Fitting a minibinder to a DUF2442 domain

Exposed histidines, acidic side chains and greasy patches make competing demands on a binder. It has to cover the nonpolar surface while giving a partner to each polar group that it takes away from water. This was the problem posed by a site on a DUF2442 domain-containing protein from Phycisphaerae. All structures and binding effects described here were computed, and none was measured.

Target, possibly one domain of the full protein: MKSSKRGQNTSDLEVTNISQHGFWLWLNGTEYFLPFARFPWFKDATIAEITDVELLHGHHLHWPRLDVDLSAEMLQDPTKYPLVSK

Starting binder, 88 residues: SRLIELKKELRDLAEGIDEDFYKMLERMIRTVESGKPINPANAQSFILAMNEMKRSMNSPEFKKIIKKAKKESKKYVAALGIEVVDNN

Predicted structure:
Amino acid sequence: MKSSKRGQNTSDLEVTNISQHGFWLWLNGTEYFLPFARFPWFKDATIAEITDVELLHGHHLHWPRLDVDLSAEMLQDPTKYPLVSK
Amino acid sequence: SRLIELKKELRDLAEGIDEDFYKMLERMIRTVESGKPINPANAQSFILAMNEMKRSMNSPEFKKIIKKAKKESKKYVAALGIEVVDNN
Repeated sequence: MKSSKRGQNTSDLEVTNISQHGFWLWLNGTEYFLPFARFPWFKDATIAEITDVELLHGHHLHWPRLDVDLSAEMLQDPTKYPLVSK
Repeated sequence: SRLIELKKELRDLAEGIDEDFYKMLERMIRTVESGKPINPANAQSFILAMNEMKRSMNSPEFKKIIKKAKKESKKYVAALGIEVVDNN
């Protein structure tokens, strides 16, 4: 039996579903959808890489195997944070 | 680098610094030292984490050091062509 590994505070954080278009993340009582079109760093990741996520200080997300960092605010108000380079 | 100096100043004030925030700063410094590109999500999230740390601390000296660290981080990120939103 394989159990999924989550961040240090597992009751507050879980990847709940992964599809071809993105994945669902349970965070502090709310479920968020992260489309691969908006978060392309996850598009070719394995299930193990996507589910290996830590919650730091209640609002900072870190994927150690992908070296991706997101803040809860970036999920709550995505139009505010374009996430682009020039 | 200036970020390394500011990390040491923060550790010297270590009372009140959440180890998770210190670990996040160390990862940013390691990325800078490695020469690897930093992606826009990581750059944005570190700015937001520093704003939260600044808001959660009462020490004026601590807030001053975080403000300097944020300024240096924004310079580094801008030199890489990454645009970040800073609400503070």

The binder's second helix and the loop before it faced target L56, H57, H59, H60 and H62. Its third helix lay across target D67 to S71 and reached W41, M74 and Y81, while its tail made backbone hydrogen bonds with target V84 and K86. Each variant carried two binder mutations and was compared with the reference, the best design up to that point.

The variant with F46->W and E52->R had an essentially neutral predicted effect. Binder F46 had made no steady contact, whereas the tryptophan hydrogen-bonded to target D69. The arginine kept the glutamate's packing on target H59, adding a hydrogen bond to it and a salt bridge to target E73. Extra polar bonds may only repay the cost of shedding water, and the starting design remained the reference.

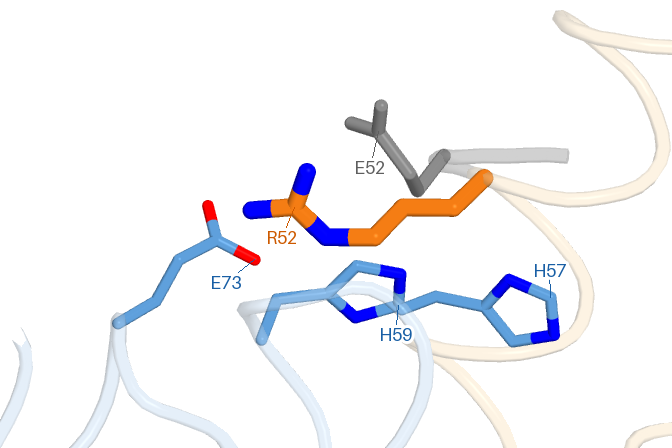
E52->R near target H57, H59 and E73, with the old side chain gray, the new one orange and target residues blue, as in all close-ups. Here and below, any dashes link polar atoms that lie close in one sampled model; the text counts only contacts that most of the models share.

For A41->E with E52->Y, the predicted effect was strongly negative. Binder A41 had rested against target W41 and binder E52 against target H59, but the variant could not be placed with confidence. A charged group may have been a poor substitute for a methyl beside the indole ring, although this pair alone could not assign the blame.

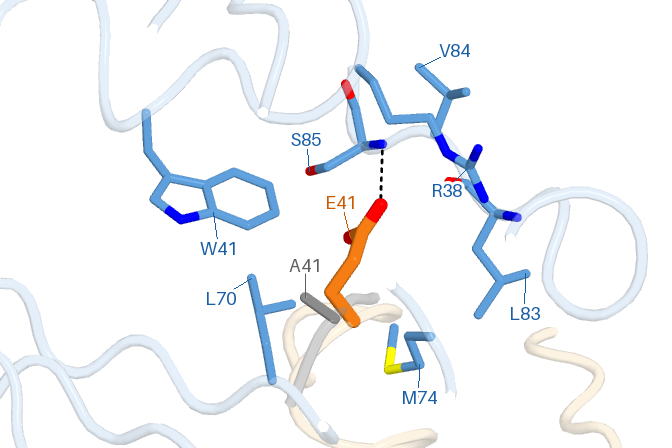
A41->E among target W41, L70, M74, L83 and V84.

Combining P40->M and Q44->Y gave a large negative predicted effect. In the third helix, binder P40 had packed on target L83 and V84, and binder Q44 on target M74, Y81 and L83. No reliable binding arrangement emerged, perhaps because two larger side chains crowded the same patch.

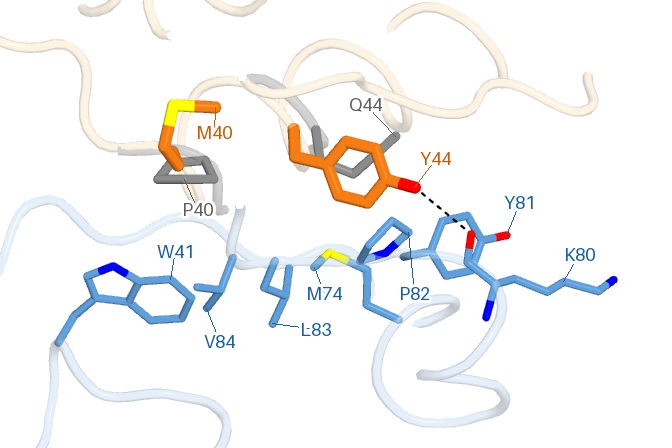
Q44->Y and P40->M beside target W41, M74, Y81, L83 and V84.

M24->A with N42->Q had a sharply negative predicted effect and left the binder's position uncertain. Binder M24 had covered target H60, which alanine would struggle to reach. Binder N42 had hydrogen-bonded to the backbone of target D67 and D69 and to the D69 side chain. Glutamine carries the same amide one carbon farther out, which could have spoiled that geometry.

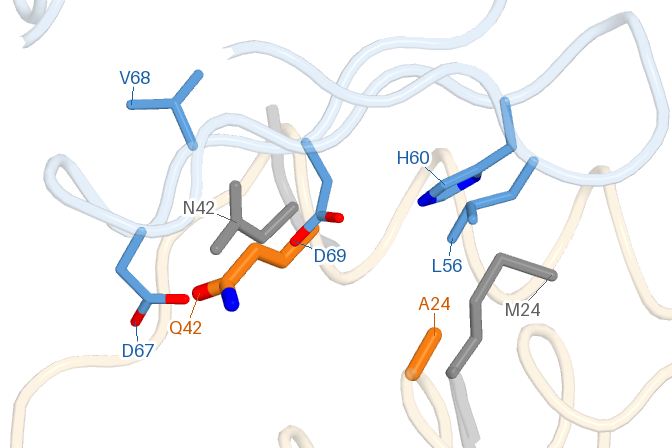
N42->Q and M24->A near target H60, D67, V68 and D69, with the variant laid onto the earlier design's pose.

The predicted effect of R27->N with G81->P was strongly negative, with no dependable model of the complex. Binder R27 had packed on target H62 and formed a salt bridge with target D69, jobs for which asparagine lacks the length and charge. In the tail, binder G81 had made a backbone hydrogen bond with target K86. Proline restricts the backbone and has no amide hydrogen, so either mutation could have been responsible.

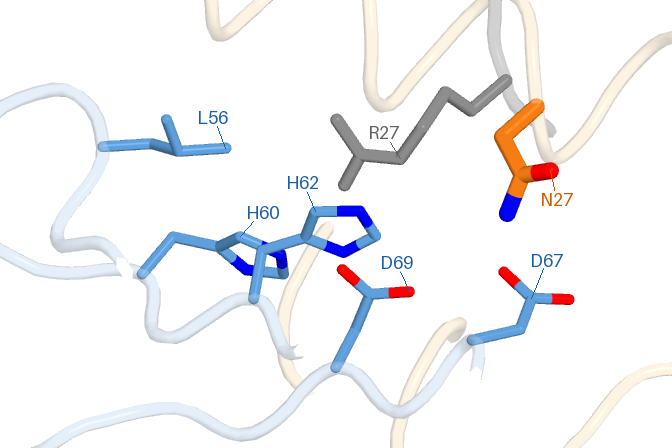
R27->N near target H60, H62, D67 and D69.

Pairing N39->D with F46->L produced a heavily negative predicted effect. Binder N39 had lain against target W41, while binder F46 had no lasting partner, and the variant found no convincing placement. A new negative charge near target D67 may have been unwelcome, or the phenyl ring may have supported the binder's own fold.

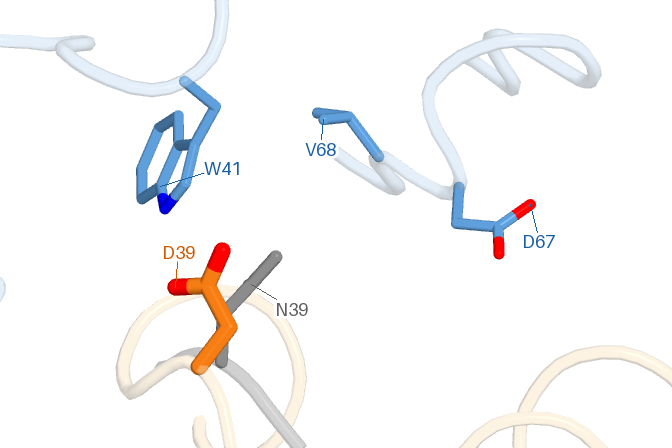
N39->D beside target W41, D67 and V68.

With D18->Q and E52->Q, the predicted effect was negative. The first glutamine preserved the aspartate's hydrogen bond and packing with target H57, and the second added a hydrogen bond to target H59. A few contacts formed elsewhere, but binder P40 left target L83 and V84, and binder N42 lost its bond to the side chain of target D69. These distant losses may have outweighed the gains.

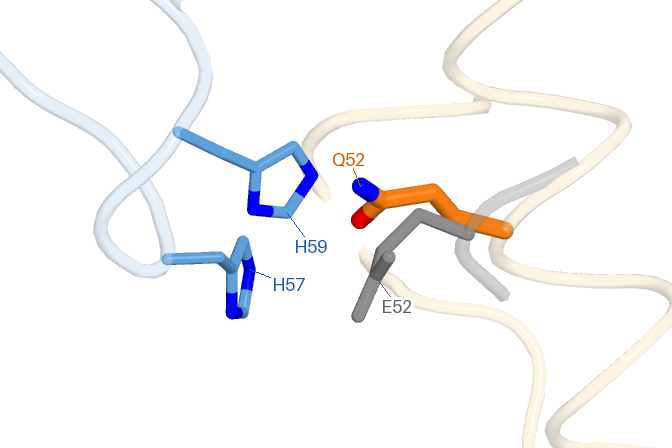
E52->Q next to target H57 and H59.

F21->Y together with E52->Y had a positive predicted effect, and this variant became the reference. Binder F21 had packed on target H57 and H59. The tyrosine replacing it kept H57, while binder Y52 packed on H59 as the glutamate had. The contacts did not explain the gain, though aromatic rings with polar tips plausibly suit exposed histidines. Since Y52 was accommodated here, A41->E became the likelier cause of the earlier setback involving both.

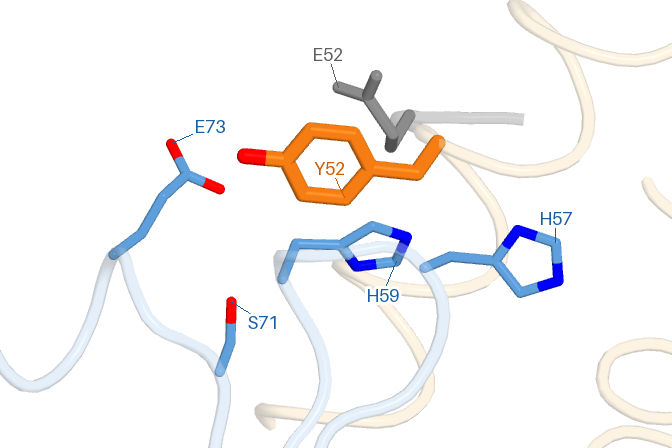
E52->Y among target H57, H59, S71 and E73.

Reverting Y21->F while introducing P40->A gave a negative predicted effect. The phenylalanine did not keep the tyrosine's steady contact with target H57. Binder P40 had touched target W41, L83 and V84 in this reference, but alanine reached only L83. Hydrogen bonds from binder N42 to target D69 and from binder N87 to target E73 also disappeared. Both mutated sites lost packing, so neither could be singled out.

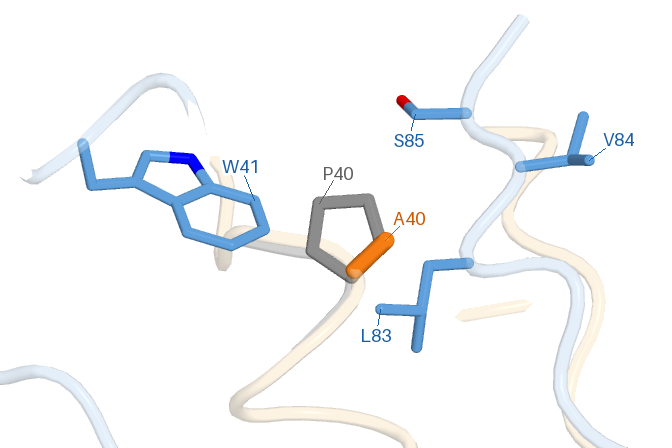
P40->A beside target W41, L83, V84 and S85.

The predicted effect of F46->Y with I82->L was large and negative. Binder F46 had by now packed on target H60 and D69, and tyrosine exchanged this for a hydrogen bond to D69. In the tail, leucine touched target K86 where isoleucine had touched target S85, and binder D18 lost its hydrogen bond to target H57. Tryptophan at position 46 had also bonded to D69 in a neutral variant, so that bond alone could not explain the drop.

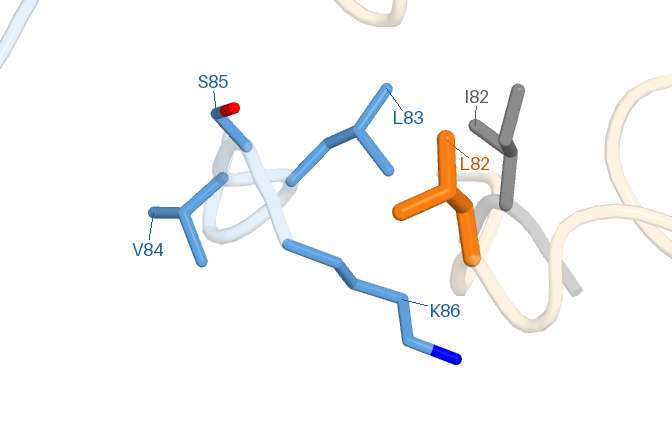
I82->L alongside target L83, V84, S85 and K86.

S45->L and N87->W together had a strongly negative predicted effect, and no trustworthy complex was obtained. Binder S45 had sat against target D69 and L70, hydrogen-bonding to the D69 backbone. Binder N87 had bonded to target E73, K80 and Y81. Both mutations put bulky, largely nonpolar groups in place of small polar ones, probably sacrificing bonds and causing crowding.

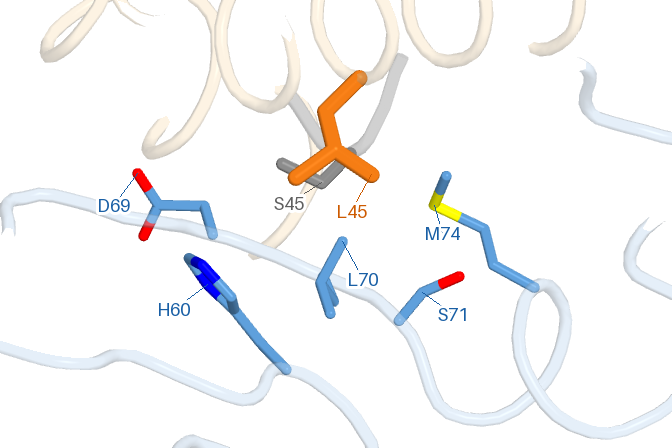
S45->L among target H60, D69, L70, S71 and M74.

For M24->L with L48->I, the predicted effect was positive, and both mutations joined the reference. Binder M24 had packed on target L56 and H60, and leucine kept only H60. Isoleucine at position 48 met the same target residues as before: S71, E73, M74 and Y81. Binder N87 lost its bond to target E73. With no new partners to explain the gain, a closer fit or leucine's lower flexibility relative to methionine remained possible reasons.

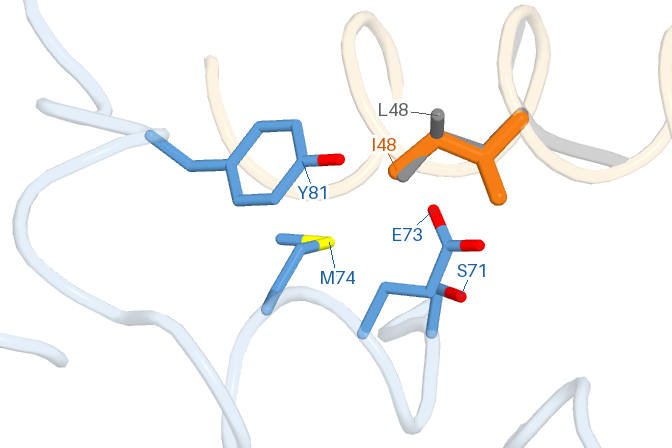
L48->I against target S71, E73, M74 and Y81.

D20->Q with N87->D left predicted binding about the same, and the reference was retained. Binder position 20 traded packing on target L56 for packing and a hydrogen bond with target H57. Binder position 87 traded a hydrogen bond to target Y81 for a salt bridge with target K80. These peripheral positions seemed able to exchange partners at little net cost.

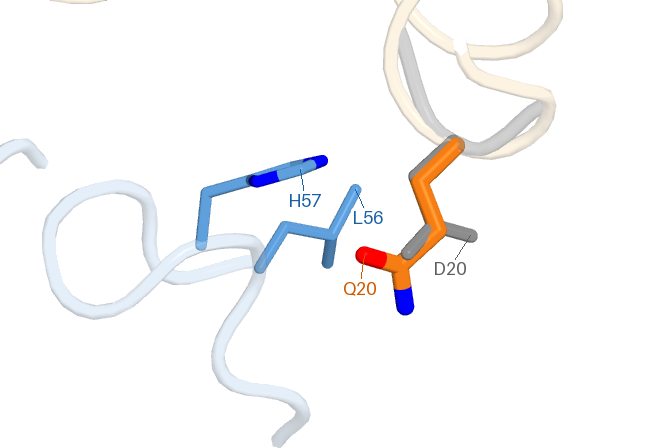
D20->Q near target L56 and H57.

The variant carrying L13->F and F46->Y had a severely negative predicted effect and no well-defined placement. Binder L13, in the first helix, had no steady target contact, so a larger ring there may have disturbed the fold. Binder F46 had packed on target D69. Tyrosine at this position had now accompanied two large setbacks, which cast suspicion on it without isolating it.

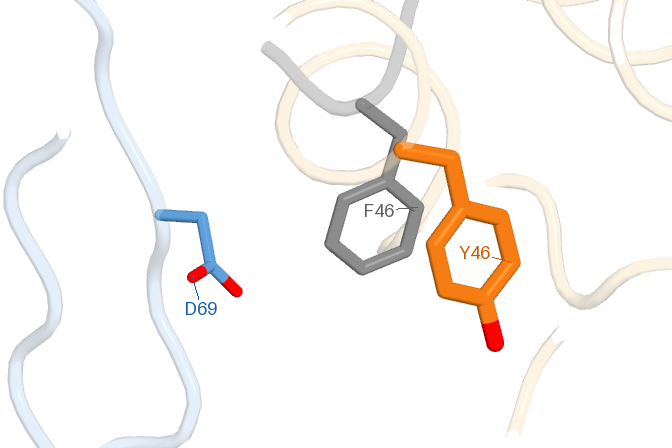
F46->Y near target D69, with the variant laid onto the earlier design's pose.

I48->V with I82->N gave a strongly negative predicted effect. Valine, one carbon smaller, kept target S71 and Y81 but lost E73 and M74. Binder I82 had only grazed target V84 and S85, whereas the asparagine packed on target L83, as did binder V84. The tail lost its backbone bonds to target V84 and K86, and binder N42 lost a bond to target D69. Thinner packing and a displaced tail may both have contributed.

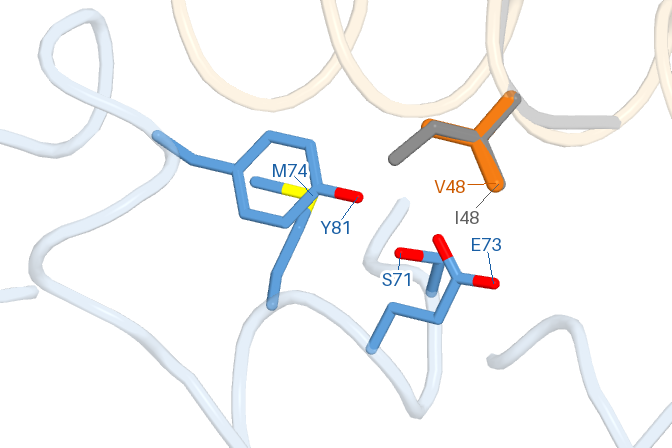
I48->V facing target S71, E73, M74 and Y81.

The predicted effect of D18->S with P40->Q was negative. Serine hardly reached target H57, which the aspartate had packed on and hydrogen-bonded. Glutamine, like alanine before it, kept only target L83 among the proline's partners. Binder F46 gained contact with target H60, but binder Q44 and I48 each lost a partner, and binder G81 lost its backbone bond to target K86. Proline's compact ring appeared hard to replace.

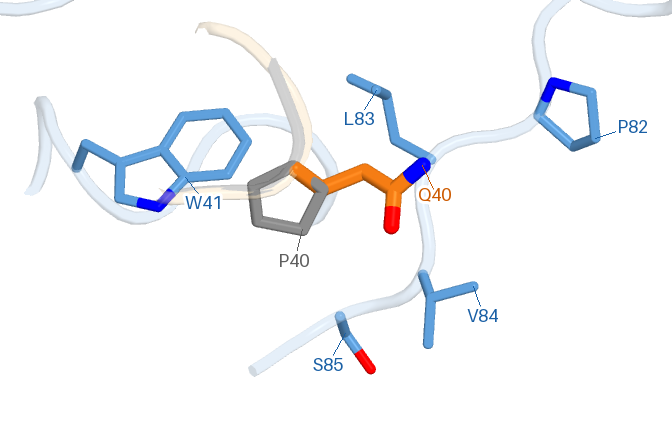
P40->Q beside target W41, P82, L83, V84 and S85.

The best design overall carried F21->Y, M24->L, L48->I and E52->Y. Its predicted binding was far better than that of the start, and its interface was modelled with confidence. In this final model, binder Y21 also hydrogen-bonded to target H59, and binder Y52 to target E73.

Final binder: SRLIELKKELRDLAEGIDEDYYKLLERMIRTVESGKPINPANAQSFIIAMNYMKRSMNSPEFKKIIKKAKKESKKYVAALGIEVVDNN

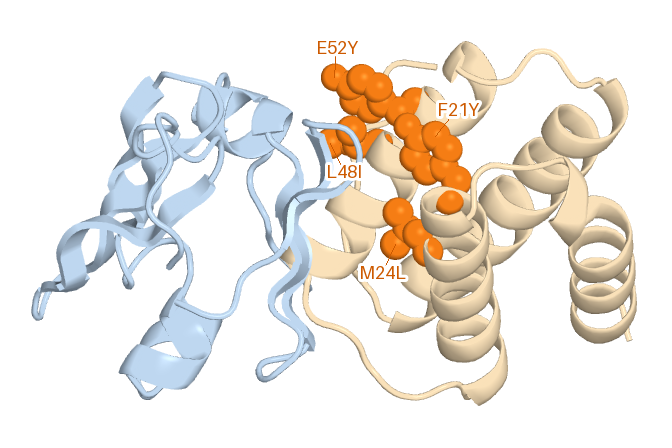
The final complex, with the target pale blue, the binder pale orange and side chains that differ from the start as orange spheres.

Although paired mutations left individual contributions uncertain, the predictions favored a consistent pattern. Around target H57, H59 and H60, they favored binder tyrosines at 21 and 52, leucine at 24 and aspartate at 18. The acidic strand bearing target D67 and D69 was served by the long, positive binder R27 and the short hydrogen-bonding N42 and S45, with F46 alongside. Target W41, M74, Y81, L83 and V84 were best covered by compact binder P40 and A41 together with Q44 and I48, while the tail, including binder G81 and I82, was best left as it was to preserve its backbone pairing. The predictions argued against acidic groups at binder positions 39 and 41, extra bulk at 40, 44 and 45, tyrosine at 46, and shorter side chains at 24, 27 and 48. On this target they favored close fit and an intact hydrogen-bond network over simply adding polar contacts.